# Shaping a minibinder against a Bacillales NUDIX hydrolase

The starting design was a 71-residue helical minibinder, lying with its third helix across a NUDIX hydrolase from Bacillales.

Target: MERVDVVYALIYDDTNGKILMVGNKRENGSEWSLPGGARESGETLEQAVIRETFEETGLTVKIENLFAINEKFFPRAHAVIFTFVARIVGGEISIQDQNEITNISWINIKEAEKIMFYFPNGVQNLLKKGLVAPYYFQTK

Starting design: MKEIDELFEQFDKLKSKEEKMALLAKIARVVDEEFAALGLNSDDEEDRIYLLRRRAYIRRIKRNIKILENQ

Structure prediction before any mutation:
């Protein structure tokens, strides 16, 4: 069974109630998700999510905290998925690879929540309650 | 997913940088095609995780080759 670490960046525009999402290219349309992807060997989780966000959106982000961890066993894989709250600190929205990403859009949080059905208490409730955890890379 | 694994076995046997890069580009296209073939409802969730990992691996190899070229 192969362990796969996946990272996502939750970039929330509180003023307008929107979350930044990417449209992943599919045969029958776009599959919307948070910016993110698999962690590469040798990366910290923070490095992976910053890299993936830039590669998919052109935006440079800073990680503020861990939003959620979800975990799932598949027949041949053990997926652990780390979602981080992130803030834009630079760059401009740009699709870097049209073979992967068809669109980048700010999605209303209620619509984004339907897409992110795997959060059991809903994304809005978690953001409003401030139920977040610190993230840090341990150097000592 | 068996096709991608077999292509990577071929990749590991190549010695020419030019042949390696050409095959890697083919593998990337196959990964993109398999992603595109996934449905919007997630009966293929394990396949999505597998393809994410393979995409990350391809990108890492490309960066490693670029680093060696700049030495």

At one end of that helix, the binder's E45 and E46 paired with the target's K72 and R76. Next came I49, resting against the target's V4, F74 and A79. Farther along, the binder's R55, R59, R60 and R63 faced an acidic patch formed by the target's E40, E52, E55 and E100.

All structures and binding effects here came from a computer model's assessment of the interface, not from measurement. Each variant carried one replacement in the binder and was compared with the baseline, the best design up to that point.

## 1. E46K

E46K ranked far worse. The glutamate had touched the target's F74 and held R76 through a salt bridge and a backbone hydrogen bond. With lysine, the model could not place the binder reliably, plausibly because a positive charge now faced that arginine.

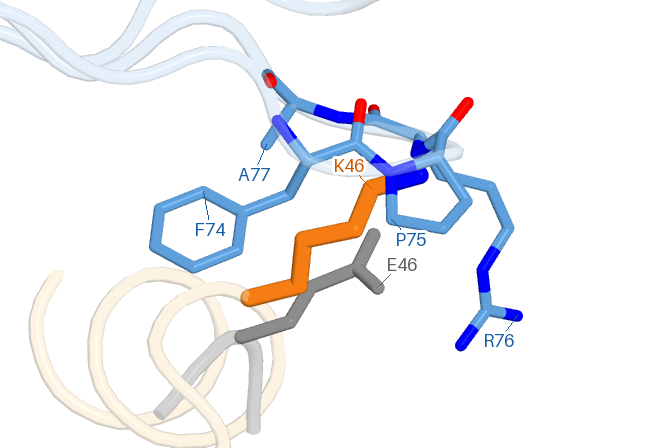
E46K overlaid on the baseline pose near target F74, P75, R76 and A77, with the old side chain gray, the new one orange and target residues blue. In every panel, a dashed line is a polar contact in that particular model; the discussion ignores those that don't recur across predictions.

## 2. D47Y

With D47Y, the modelled interface deteriorated sharply, and no dependable arrangement emerged. The aspartate had only grazed the target's R76, so its contacts did not explain a loss this large. Negative charge near that arginine may have mattered.

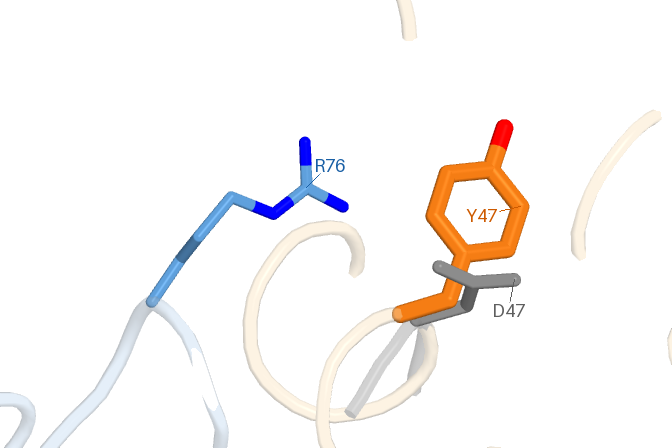
D47Y overlaid on the baseline pose beside target R76.

## 3. I49Q

I49Q ranked far below the baseline. Isoleucine had nestled among the target's V4, F74 and A79, whereas glutamine left the binder's placement uncertain. A polar amide was probably a poor match for three neighbours that offered no side-chain hydrogen bonds.

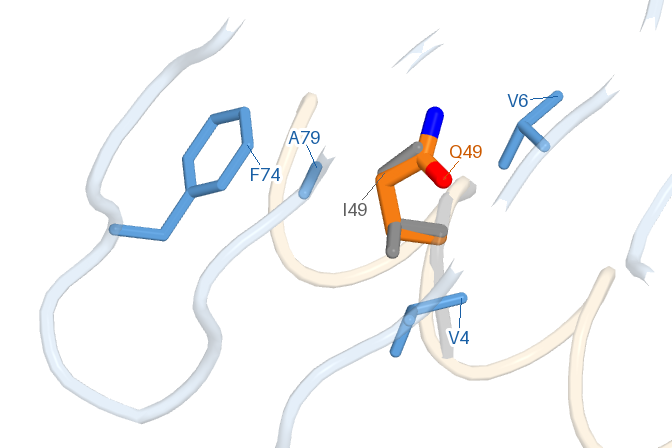
I49Q overlaid on the baseline pose among target V4, V6, F74 and A79.

## 4. L52K

L52K greatly improved the modelled interface and became the baseline. Leucine had merely brushed the target's V6, Y8, G37 and A38. Lysine lay against V6 and hydrogen-bonded to Y8, despite the like charge of the target's R26 nearby. Its long stem and polar tip seemed to suit this mixed surface.

The binder also repositioned. Its E46 and Y50 gained hydrogen bonds to the target backbone at A77 and R76, while its A36 and L40 lost contacts with the target's E27 and R26. The benefit may therefore have extended beyond the lysine's own contacts.

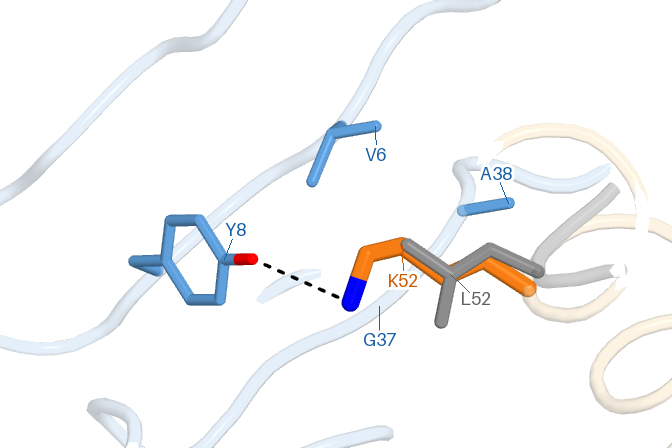
L52K with target V6, Y8, G37 and A38.

## 5. D43E

D43E ranked about level with the baseline and was not kept. In a binder loop, aspartate had hydrogen-bonded to the target's N28 while sitting near the like-charged E27. Glutamate only skimmed N28, suggesting that the bond was dispensable.

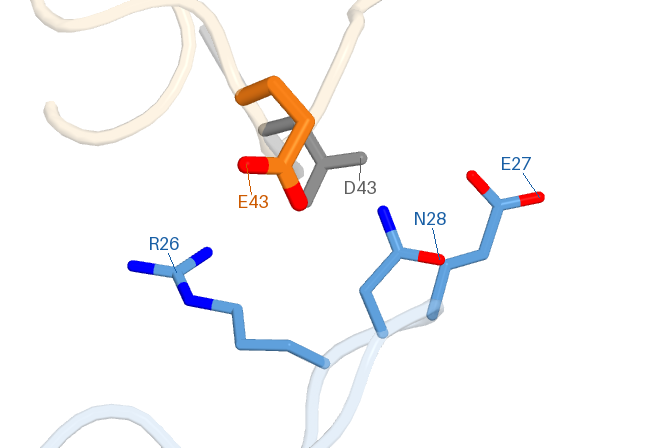
D43E near target R26, E27 and N28.

## 6. R53F

R53F ranked better and was carried forward. Arginine had formed a salt bridge with the target's E2 and leaned on V4. Phenylalanine gave up the bridge but covered both V4 and A38, so nonpolar contact appeared more useful here. Meanwhile, the binder's Y50 traded its hydrogen bond to the target's R76 backbone for one to E2, and the binder's R59 paired with the target's E55.

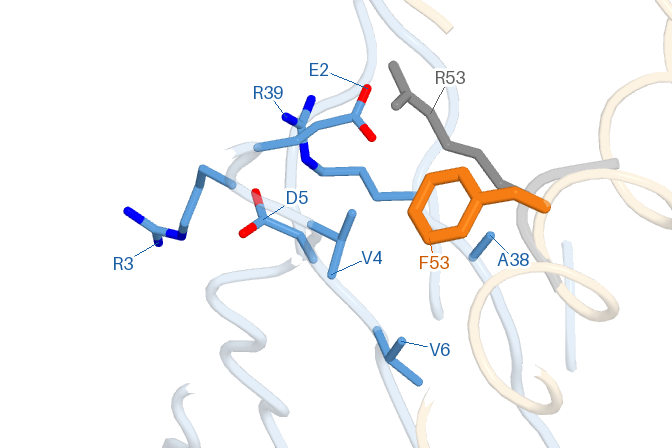
R53F with target E2, V4, V6 and A38.

## 7. E46W

The modelled interface deteriorated severely with E46W. Glutamate had been hydrogen-bonding to the target backbone at R76 and A77, and tryptophan yielded no trustworthy placement. Like lysine, it lacked the carboxylate that probably secured this loop.

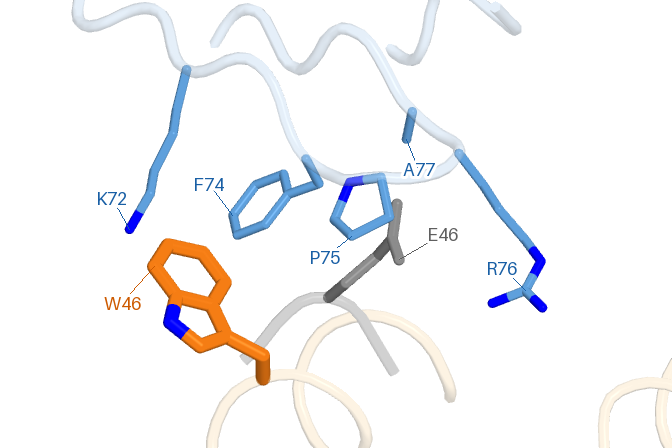
E46W overlaid on the baseline pose near target K72, F74, R76 and A77.

## 8. Y50M

Y50M ranked worse. Tyrosine had hydrogen-bonded to the target's E2 and rested against A77, while methionine made no lasting contact. The binder's I49 also lost touch with the target's V4. The ring and its hydroxyl may have helped seat this part of the helix.

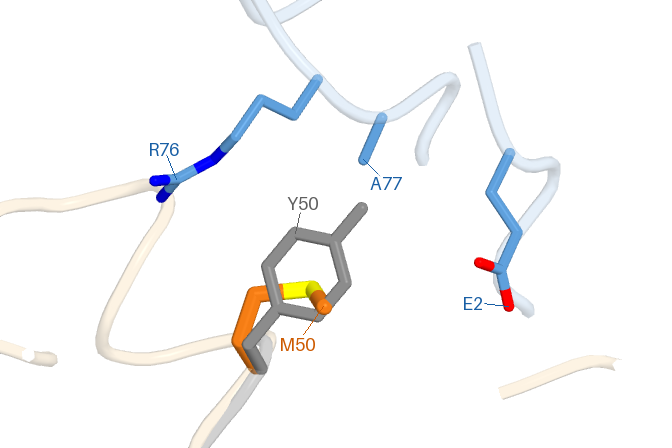
Y50M near target E2, R76 and A77.

## 9. R60Q

R60Q fell far down the ranking. Arginine had lain along the target's E40, forming a salt bridge with it and a hydrogen bond to S41. With the shorter, neutral glutamine, the model found no convincing complex, which pointed to a need for charge, reach or both.

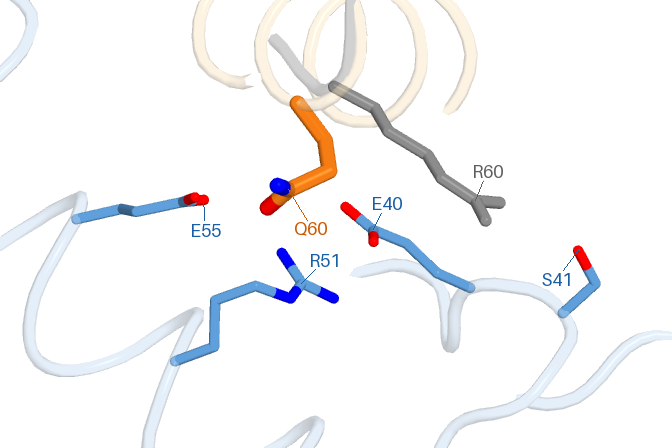
R60Q overlaid on the baseline pose near target E40, S41, R51 and E55.

## 10. A56L

With A56L, the modelled interface deteriorated. Leucine pressed against the target's A38 and E40, which alanine had touched only lightly. However, the binder's R60 lost its hydrogen bond to the target's S41, and its M1 lost contact with the target's E2. The added bulk may have disturbed the surrounding fit.

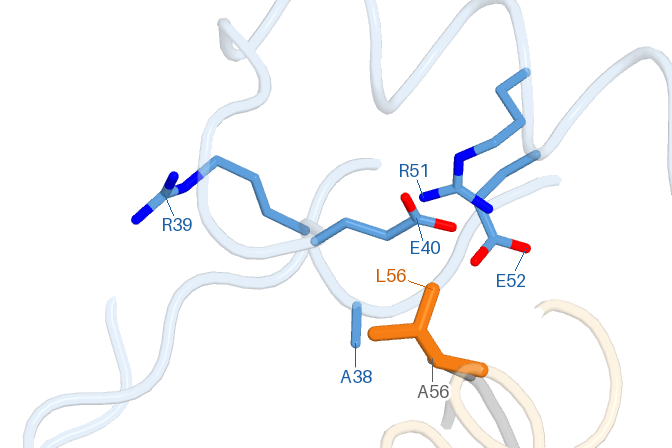
A56L beside target A38, R39 and E40.

## 11. S42D

S42D improved the modelled interface and joined L52K and R53F in the baseline. Serine had made no persistent contact. Aspartate settled against the target's R26 and E27, hydrogen-bonding to R26 through its own backbone and also to the backbone of E27. These links apparently outweighed the proximity of E27's negative charge.

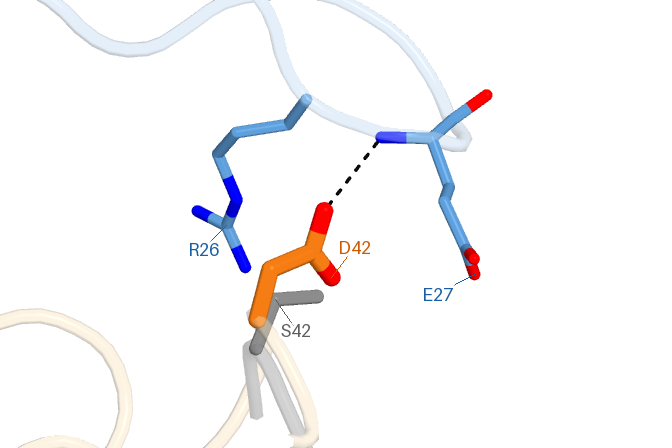
S42D with target R26 and E27.

## 12. K2R

K2R left the ranking essentially unchanged and was set aside. Lysine and arginine, in the binder's first helix, both made only glancing contact with the target's E2. Exchanging one positive side chain for another seemed to matter little at this fringe.

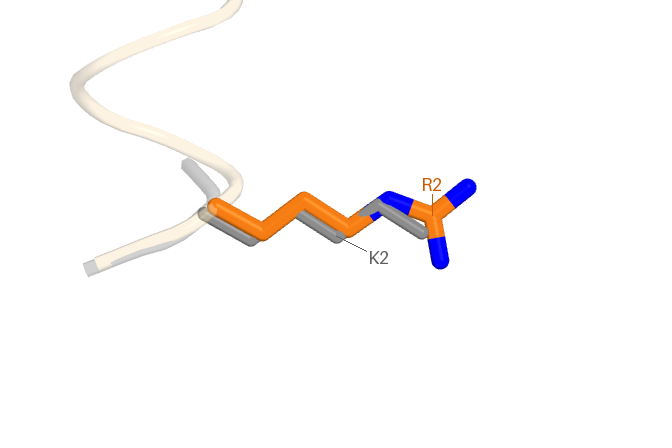
K2R, with no target residue close enough to be drawn.

## 13. R63L

R63L ranked much worse. Arginine had formed salt bridges with the target's E40 and E55, despite the nearby R51. Leucine made no sustained contact, and the binder's R59 lost its bridge to the target's E56. A few packing gains elsewhere apparently could not replace those charge pairs.

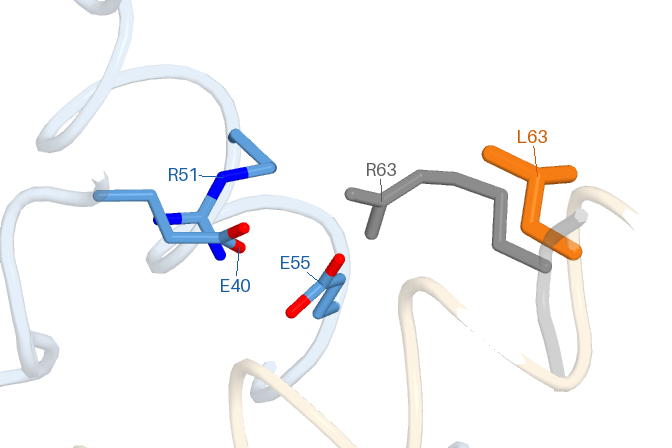
R63L near target E40, R51 and E55.

## 14. F53M

The modelled interface held roughly steady with F53M, so phenylalanine stayed. Methionine kept the contact with the target's V4 and exchanged A38 for E2, while neighbouring contacts were both gained and lost. This suggested that a sizeable nonpolar side chain sufficed, aromatic or not.

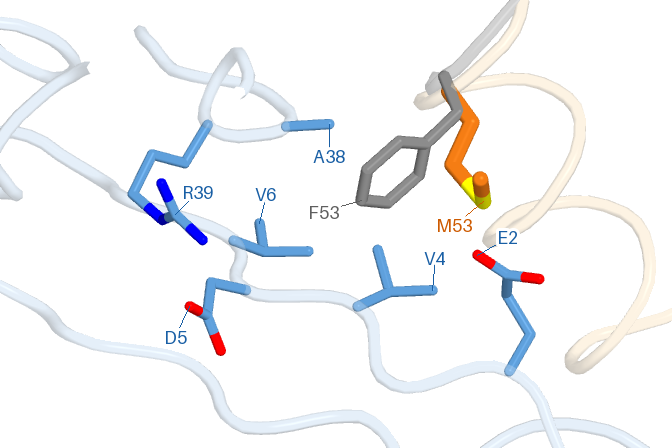
F53M with target E2, V4, V6 and A38.

## 15. R60H

R60H made the modelled interface deteriorate steeply. Histidine still touched the target's E40, but arginine's salt bridge to it and hydrogen bond to S41 were gone. Being shorter and mostly neutral, histidine probably shared glutamine's limitations.

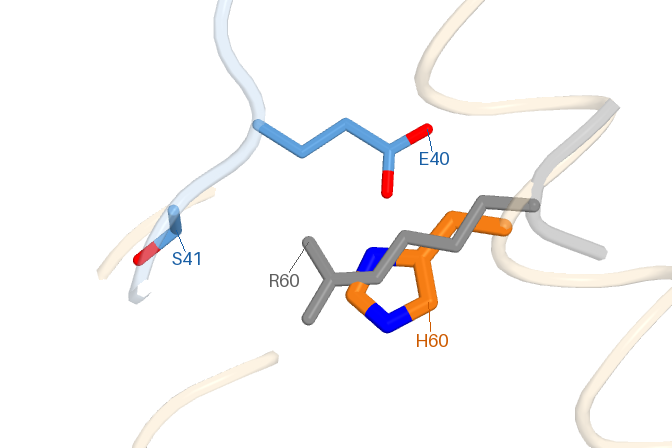
R60H beside target E40 and S41.

## 16. D43Y

D43Y ranked much the same as the baseline and was not adopted. By now, the aspartate formed a salt bridge with the target's R26, whereas tyrosine found no regular partner. Together with D43E, this suggested a tolerant position.

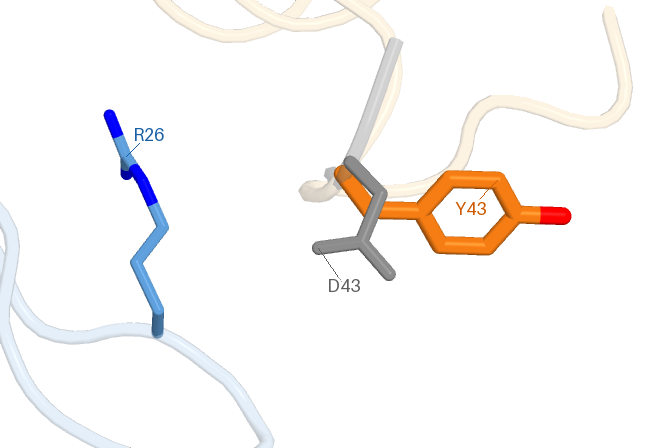
D43Y near target R26.

## 17. R60Y

R60Y ranked far worse. Tyrosine preserved contact with the target's E40 but neither the salt bridge nor the hydrogen bond to S41. Considered alongside glutamine and histidine, it implied that occupying the site was insufficient without arginine's charged tip.

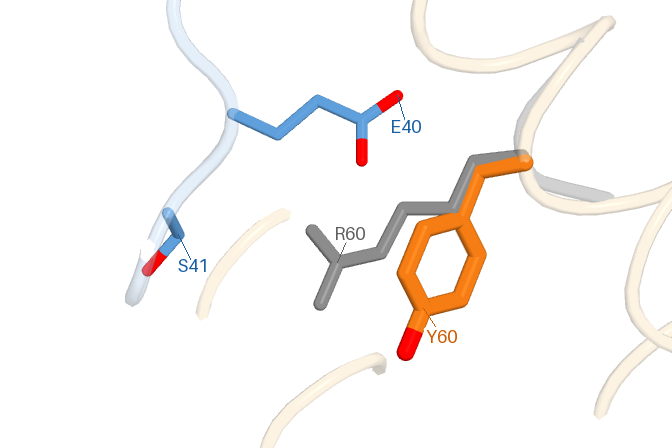
R60Y beside target E40 and S41.

## 18. E46V

With E46V, the modelled interface deteriorated heavily. Valine still touched the target's F74, but lost glutamate's salt bridge to R76 and hydrogen bonds to the R76 and A77 backbone. The binder moved, and its E45 parted from the target's K72 and F74. Again, the missing carboxylate was the likely cause.

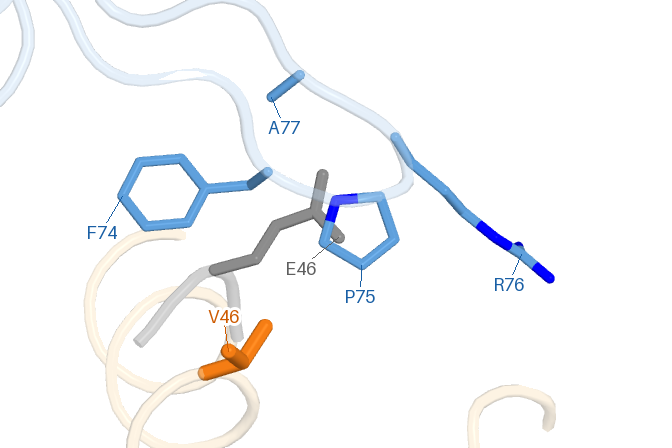
E46V near target F74, P75, R76 and A77.

## What this target wants from a binder

The best design combined L52K, R53F and S42D. It ranked far better than the start, and its interface was predicted with confidence.

Final design: MKEIDELFEQFDKLKSKEEKMALLAKIARVVDEEFAALGLNDDDEEDRIYLKFRRAYIRRIKRNIKILENQ

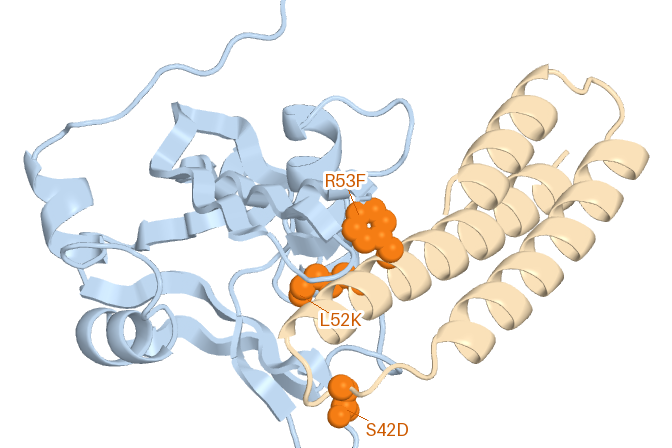
The final complex, with the target pale blue, the binder pale orange and side chains that differ from the start as orange spheres.

The predictions favored a helix with an acidic end, a largely nonpolar middle and a basic end. At the acidic end, they favored the binder's E46 against the target's R76 and A77, with D47 beside it, which also paired with R76 in the final model. In the preceding binder loop, aspartate at 42 engaged the target's R26 and E27.

In the middle, they favored isoleucine at binder position 49 and phenylalanine or methionine at 53, covering the target's V4. Tyrosine at 50 and lysine at 52 added hydrogen bonds to the target's E2 and Y8. At the basic end, they favored arginines at binder positions 60 and 63, facing the target's E40 and E55.

Binder positions 2 and 43 tolerated the replacements tried. The predictions argued against removing the acids at 46 or 47, making 49 polar, giving up the tyrosine at 50, adding bulk at 56, or losing the positive charge at 60 or 63.